# Mutations in a nanobody directed at a Fictibacillus DUF1659 protein

Target, a DUF1659 domain-containing protein from Fictibacillus (possibly a single domain of it): MASISLMGSDLRLVFDAGMKGEKQIFKSKNLPHIKTTASPQQLVDTANAIASLQKLPLFSVERNDTNSILA

Starting nanobody (VHH): QVQLQESGGGLVQPGGSLRLSCSASGSTSIINVMGWYRQALGKQRELVANISRQGYTRYIDSVKGRFTISRDNAKNMVYLQMNSLKPEDTAVYFCNAIRFLGYGDITTEDYWGQGTQVTVSS

Predicted structure:
Amino acid sequence: MASISLMGSDLRLVFDAGMKGEKQIFKSKNLPHIKTTASPQQLVDTANAIASLQKLPLFSVERNDTNSILA
Amino acid sequence: QVQLQESGGGLVQPGGSLRLSCSASGSTSIINVMGWYRQALGKQRELVANISRQGYTRYIDSVKGRFTISRDNAKNMVYLQMNSLKPEDTAVYFCNAIRFLGYGDITTEDYWGQGTQVTVSS
Repeated sequence: MASISLMGSDLRLVFDAGMKGEKQIFKSKNLPHIKTTASPQQLVDTANAIASLQKLPLFSVERNDTNSILA
Repeated sequence: QVQLQESGGGLVQPGGSLRLSCSASGSTSIINVMGWYRQALGKQRELVANISRQGYTRYIDSVKGRFTISRDNAKNMVYLQMNSLKPEDTAVYFCNAIRFLGYGDITTEDYWGQGTQVTVSS
């Protein structure tokens, strides 16, 4: 039976960086090596804290998980 | 590939309201940003409003307080409620969808609808 195992997590913050012509521009910050046990509230609190230290508006917060799939 | 279809445009008198809708189909991938642009005759296309999956919004100053953007993530729908319409709002309104590509560094892929005409005549 196949199984899935969570190996790691990264947190991606995306900021609104304005416009270039009619194209919307985004900037991102990636925080690697997030504890796999981190709660959604801990992630939001961290994202808001980082956003408060710079001028671009925060536009999304994403958690990216890496999983292994074992046969 | 993402296919976008707008609806809800039309002719309205000043002070009136319209609600635009846009559906996205043709992809199982997440659409990170949905929004509306408009193009008036003889002008460049401009952003009107956009909204992230998390509900963060951006509006241009001329529509703040009059227009409200919302989205239904489960249905891949975006809506623009346009109240207190003015002749200056007359334009073709285009639905826009943006996918964030990759992990880490951000790049984007943009998709556009064919547009729906909104006419506010006095």

The site lay mainly on the target's strands, where Val14, Phe26 and Phe59 offered nonpolar surface among charged and polar residues such as Arg12, Asp16, Lys23, Gln24 and Glu62. The nanobody met it with all three CDR loops and part of its framework. Numbering is sequential along each chain and follows no antibody scheme.

All structures and binding outcomes here came from computation, not measurement. Each candidate was made from the best design so far, called the parent, and compared with it.

## 1. Threonine 108 to serine

Thr108, in the binder's CDR3, hydrogen-bonded to target Lys23 and lay against Phe26. The mutation was predicted to impair binding, and the parent was kept. No reliable pose emerged. Serine retains the hydroxyl but lacks the methyl group, which may have helped fit or shape the loop.

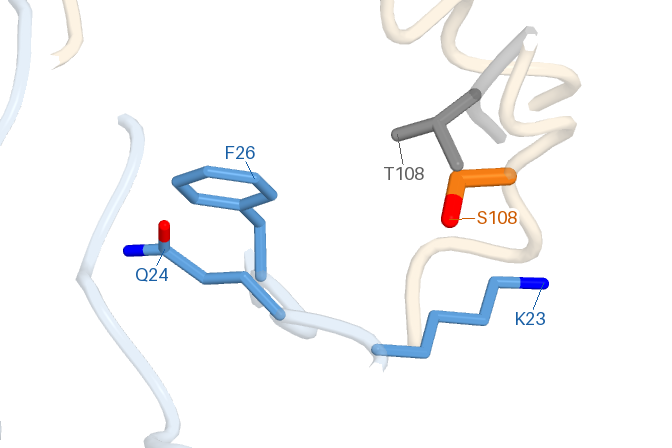
Threonine 108 to serine near target Lys23, Gln24 and Phe26, with the old side chain in gray, the new one in orange and target residues in blue. Here and below, any dashes link polar atoms that lie close in one sampled model; a bond that most other predictions lack is treated as absent in the text.

## 2. Phenylalanine 100 to valine

The ring of CDR3 Phe100 rested on target Val14 and Phe26. This candidate was predicted to bind worse and was dropped. Its placement on the target was uncertain, but valine was plausibly too short to cover that hydrophobic patch.

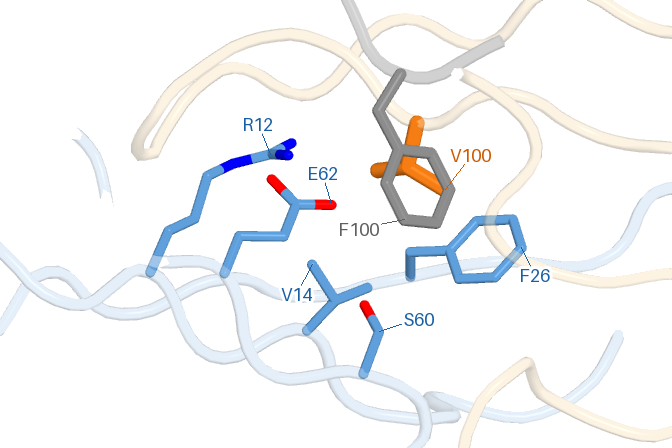
Phenylalanine 100 to valine, with target Arg12, Val14, Phe26, Ser60 and Glu62.

## 3. Aspartate 105 to glutamine

Asp105 in CDR3 only grazed target Ser28. The mutation was predicted to be neutral and was not adopted. Glutamine made the same marginal contact, suggesting that the negative charge contributed little here.

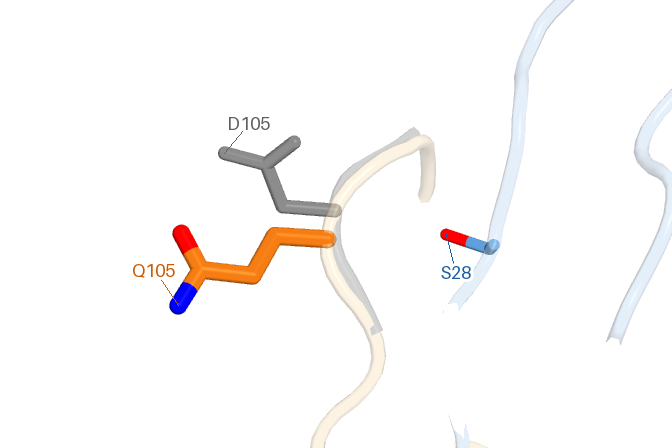
Aspartate 105 to glutamine beside target Ser28.

## 4. Arginine 58 to lysine

Arg58 in CDR2 formed a salt bridge with target Asp16 and leaned against both Asp16 and Met19. With lysine the nanobody was predicted to bind better, and this candidate became the parent.

Lys58 kept the salt bridge and exchanged the Met19 contact for a hydrogen bond to target Gln24, while binder Thr108 lost its packing against Phe26. The compact ammonium group may have fitted between Asp16 and Gln24 more readily than the broad guanidinium.

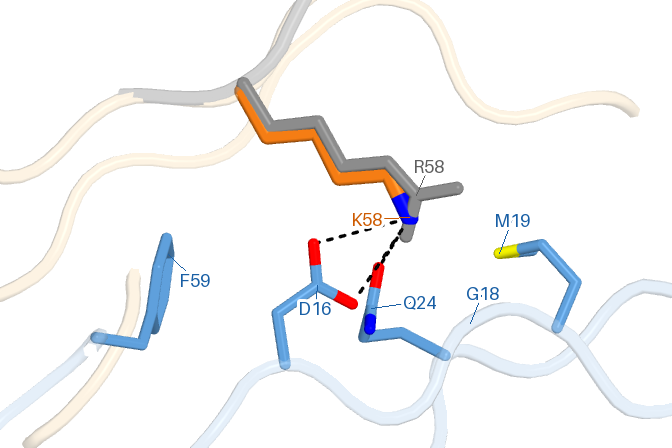
Arginine 58 to lysine, with target Asp16, Met19, Gln24 and Phe59.

## 5. Asparagine 50 to threonine

Asn50 in CDR2 hydrogen-bonded to target Gln24. Threonine was predicted to strengthen binding and was carried forward. It preserved the bond and also nestled against Gln24, while framework Tyr37 gained a hydrogen bond to that residue's backbone. A short, branched side chain with a hydroxyl apparently combined polar pairing with a closer fit.

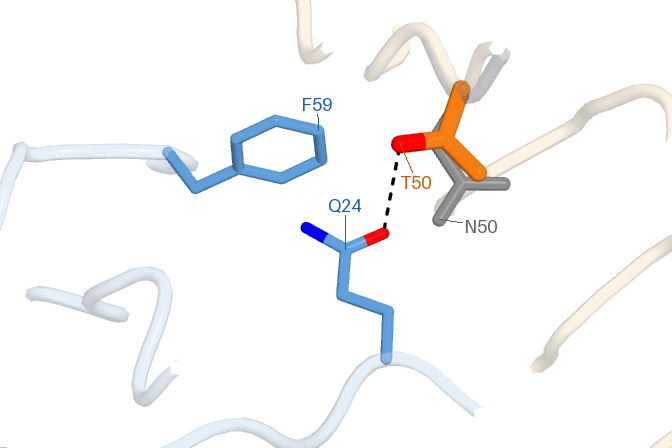
Asparagine 50 to threonine near target Gln24 and Phe59.

## 6. Tyrosine 56 to methionine and leucine 101 to aspartate

Tyr56 in CDR2 covered target Leu58, Phe59 and Ser60, whereas Leu101 in CDR3 merely brushed Arg12. Together the mutations were predicted to be deleterious, and neither was kept.

Met56 reached only Ser60, and Asp101 found no stable partner. Binder Arg53 gained bonds to target Glu62 and Asn64, but binder Thr50 lost its hydrogen bond to Gln24, and nonpolar contacts with target Phe59 and Met19 disappeared. Removing the ring was a plausible cause, although the two mutations could not be separated.

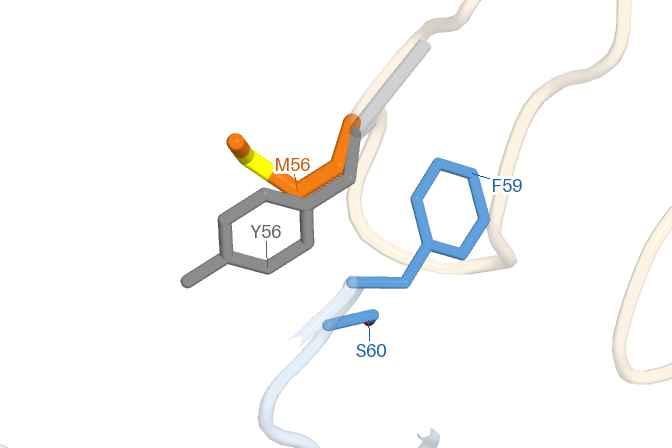
Tyrosine 56 to methionine near target Phe59 and Ser60, with the old binder superposed on the new pose.

## 7. Tyrosine 56 to arginine

Binder Tyr56, which spanned target Leu58 to Ser60, was here replaced alone. Arginine was predicted to weaken binding, so the parent stood. It still contacted Leu58 and Phe59, but no longer Ser60, and formed no salt bridge. This uncharged surface probably suited an aromatic ring better than a flexible, charged chain.

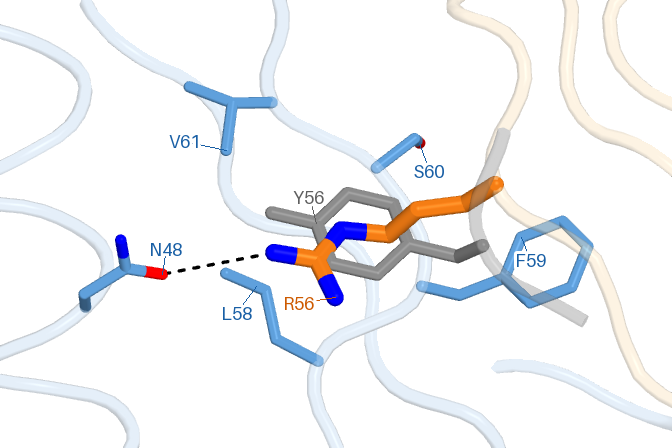
Tyrosine 56 to arginine, with target Leu58, Phe59, Ser60 and Val61.

## 8. Asparagine 32 to glutamate

Asn32 in CDR1 hydrogen-bonded to target Glu62. The candidate was predicted to bind far worse and was discarded. Glu32 placed a negative charge close to that of Glu62, so repulsion likely replaced a favorable pairing. Binder Ile98 also lost contact with target Phe26, although binder Tyr103 gained contact with Arg12.

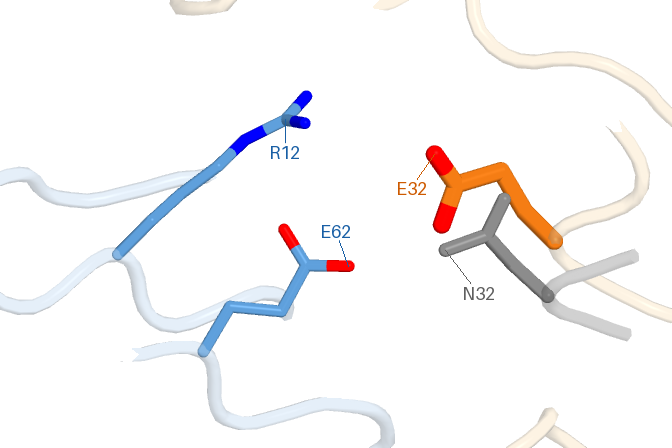
Asparagine 32 to glutamate near target Arg12 and Glu62.

## 9. Serine 52 to leucine and glycine 104 to threonine

Ser52 in CDR2 sat against target Phe59 and hydrogen-bonded to its backbone. Gly104 in CDR3 lay at the margins of target Arg12, Ser28 and Asn30 in this parent. The pair was predicted to impair binding severely and was rejected.

The complex could not be modelled with confidence. Leucine cannot make serine's side-chain hydrogen bond and may have crowded Phe59, but neither mutation was tested alone.

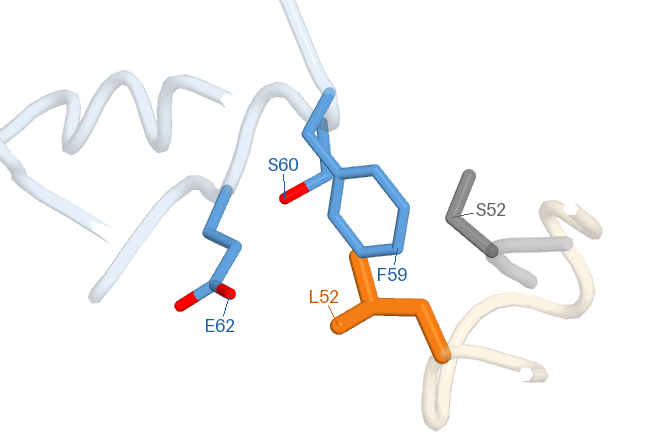
Serine 52 to leucine, with target Phe59, Ser60 and Glu62.

## 10. Asparagine 32 to phenylalanine

Binder Asn32, the hydrogen-bond partner of target Glu62, was exchanged for an aromatic residue. This was predicted to weaken binding and was not retained.

Phe32 lay against target Arg12 instead. Some contacts formed, including a salt bridge from binder Arg53 to Glu62, but binder Ile106 withdrew from target Val14 and Ser28, and binder Lys58 lost its packing against Asp16. The bulky ring may have shifted the nanobody into a poorer fit.

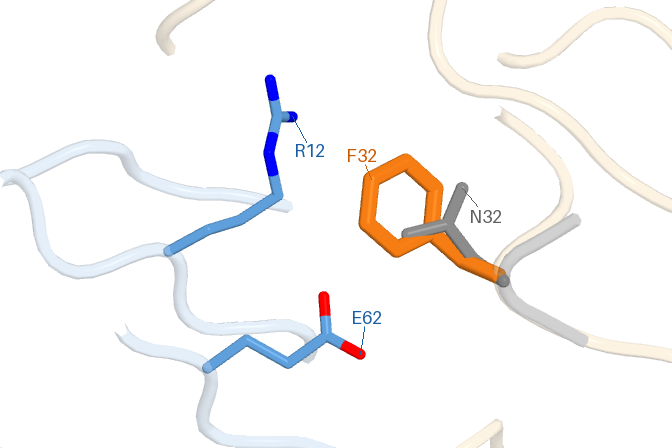
Asparagine 32 to phenylalanine near target Arg12 and Glu62, with the old binder superposed on the new pose.

## 11. Leucine 101 to methionine

Leu101 in CDR3 had only a glancing contact with target Arg12. Methionine was predicted to leave binding about the same, and leucine stayed. Met101 made no persistent contact, consistent with a position at the edge of the interface.

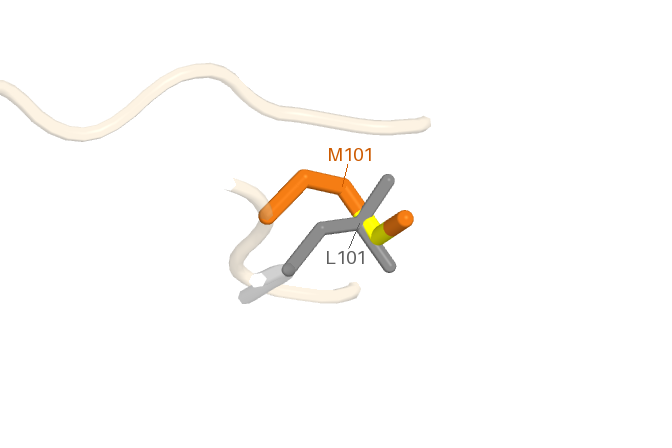
Leucine 101 to methionine, with no target residue near enough to be drawn.

## 12. Glutamine 54 to alanine and phenylalanine 100 to tryptophan

Gln54 in CDR2 contacted target Ser60 and hydrogen-bonded to it and to the Val61 backbone. Phe100 in CDR3 covered target Val14 and Phe26. The double mutation was predicted to improve binding and gave the next parent.

Trp100 kept the hydrophobic contacts and extended to target Ser60 and Glu62, while Ala54 only skimmed Ser60 and Val61. Binder Tyr56 gained contact with Val61, and binder Asn32 lost its bond to Glu62. The larger ring may have outweighed the lost hydrogen bonds, in keeping with the result for valine, but its contribution was not isolated.

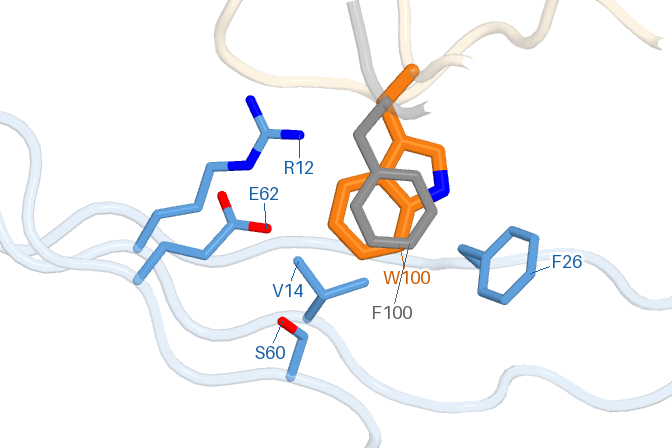
Phenylalanine 100 to tryptophan, with target Arg12, Val14, Phe26, Ser60 and Glu62.

## 13. Threonine 50 to valine

Binder Thr50 hydrogen-bonded to target Gln24. Valine, similar in shape but without the hydroxyl, was predicted to be deleterious, and threonine was kept.

Val50 contacted target Phe59 instead. Binder Lys58 picked up a hydrogen bond to Gln24, but binder Ser52 lost its bond to the Phe59 backbone, and Tyr56 lost contact with target Leu58 and Val61. The hydroxyl thus seemed to help hold CDR2 in position.

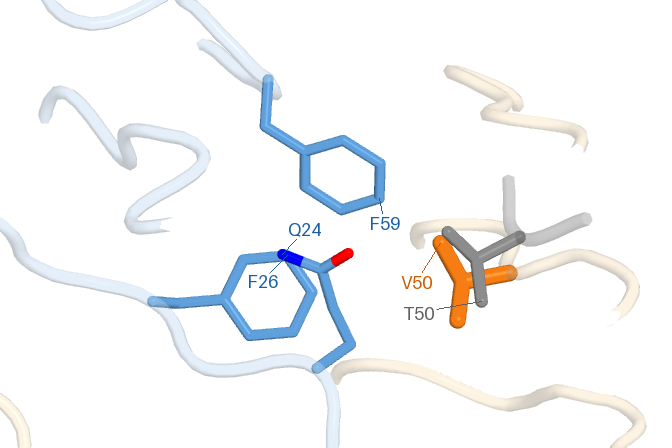
Threonine 50 to valine near target Gln24, Phe26 and Phe59.

## 14. Threonine 50 to tyrosine and aspartate 110 to glutamate

Binder Thr50 paired with target Gln24, and Asp110 in CDR3 formed a salt bridge with target Lys23. This candidate was predicted to bind much worse and was set aside.

Tyr50 hydrogen-bonded to target Asp16 and Gln24 and touched Phe59, yet binder Tyr37 and Lys58 lost contacts with Gln24, and Leu47 with Met19. Glu110 scarcely reached Lys23. Crowding by the ring, loss of the salt bridge, or both could have been responsible.

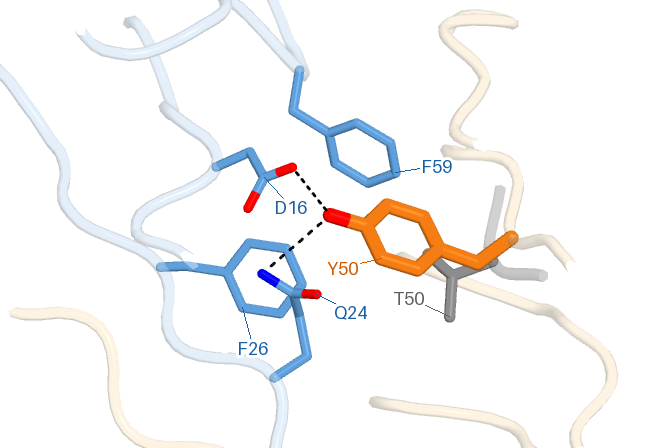
Threonine 50 to tyrosine, with target Asp16, Gln24, Phe26 and Phe59.

## 15. Tyrosine 56 to methionine and lysine 58 to isoleucine

In CDR2, Tyr56 lay along target Leu58 to Val61, while Lys58 contacted target Gln24 and formed a salt bridge with Asp16. The combination was predicted to weaken binding greatly, and the parent remained.

Met56 touched only Leu58 and Phe59. Ile58 contacted Asp16 and Phe59 but could not pair with the carboxylate. Reduced coverage and an uncompensated charge may both have contributed.

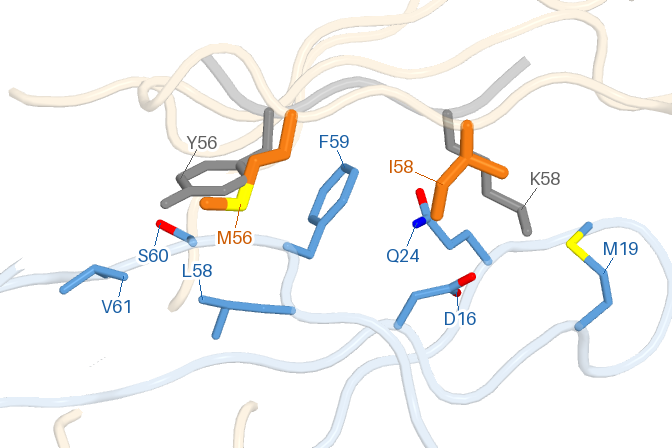
Tyrosine 56 to methionine and lysine 58 to isoleucine, with target Asp16, Gln24 and Leu58 to Val61.

## 16. Serine 52 to glycine and tyrosine 103 to phenylalanine

Binder Ser52 lay against target Phe59 and bonded to its backbone, and Tyr103 in CDR3 hydrogen-bonded to target Asp10. Removing both hydroxyls was predicted to be strongly deleterious, and both were retained.

Gly52 hardly met Phe59, and Phe103 rested against target Asn64. Binder Gly104 gained a backbone bond to Asn30, but binder Tyr56, Lys58 and Ile98 lost contacts. Either missing hydrogen bond might have loosened the interface.

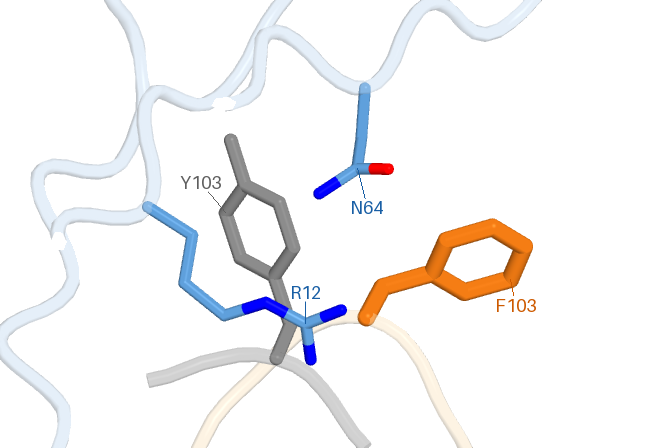
Tyrosine 103 to phenylalanine near target Arg12 and Asn64, with the old binder superposed on the new pose.

## 17. Glycine 104 to isoleucine

Gly104 in CDR3 hydrogen-bonded through its backbone to target Ser28. Isoleucine was predicted to be beneficial and was adopted.

Ile104 preserved that bond and added contact with target Asn30. Neighboring binder Tyr103 gained backbone bonds to Arg12 and Ser28 and settled against Arg12, although binder Tyr37 lost its bond to Gln24. The branched side chain may have steadied the loop against the target's strands. Threonine is also branched, so this cast suspicion on leucine 52 in candidate 9, without settling the matter.

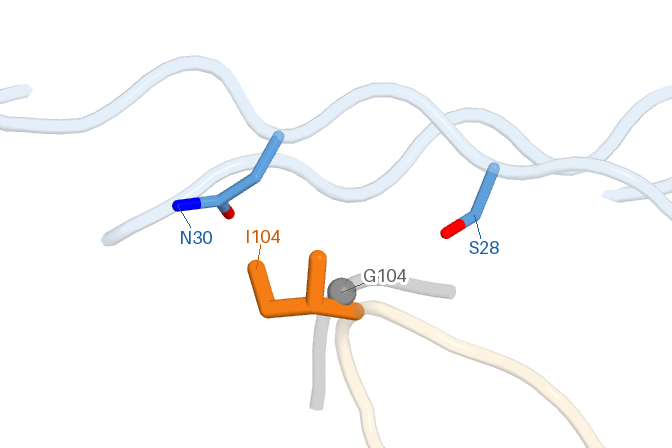
Glycine 104 to isoleucine beside target Ser28 and Asn30.

## The final design

Candidate 17 was the best overall, carrying Thr50, Ala54, Lys58, Trp100 and Ile104. It was predicted to bind far better than the starting nanobody, with a confidently modelled interface.

Final sequence: QVQLQESGGGLVQPGGSLRLSCSASGSTSIINVMGWYRQALGKQRELVATISRAGYTKYIDSVKGRFTISRDNAKNMVYLQMNSLKPEDTAVYFCNAIRWLGYIDITTEDYWGQGTQVTVSS

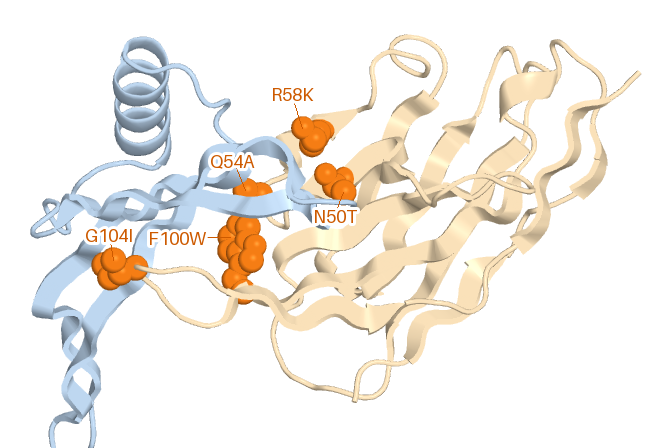
The final complex, with the target in pale blue, the binder in pale orange and side chains that differ from the start as orange spheres.

## What the predictions favored

In CDR3, the predictions favored a large aromatic residue at 100 over target Val14 and Phe26, with binder Ile98, Ile106 and Thr108 also covering Phe26. Isoleucine at 104 suited target Asn30, and the backbone of binder residues 102 to 104 bonded to target Arg12 and Ser28. Binder positions 101 and 105 tolerated the single mutations tried.

In CDR2, they favored threonine at 50 for target Gln24, tyrosine at 56 along target Leu58 to Val61, and lysine at 58 opposite target Asp16. Binder Ser52 at the Phe59 backbone, Tyr103, and Asp110 opposite target Lys23 also appeared worth preserving, though each was changed only alongside another mutation.

The predictions disfavored shrinking binder position 100 or 108, removing the hydroxyl at 50, replacing the ring at 56, and putting a bulky ring at 32. The most damaging single mutation in the models was a negative charge at binder position 32, next to target Glu62.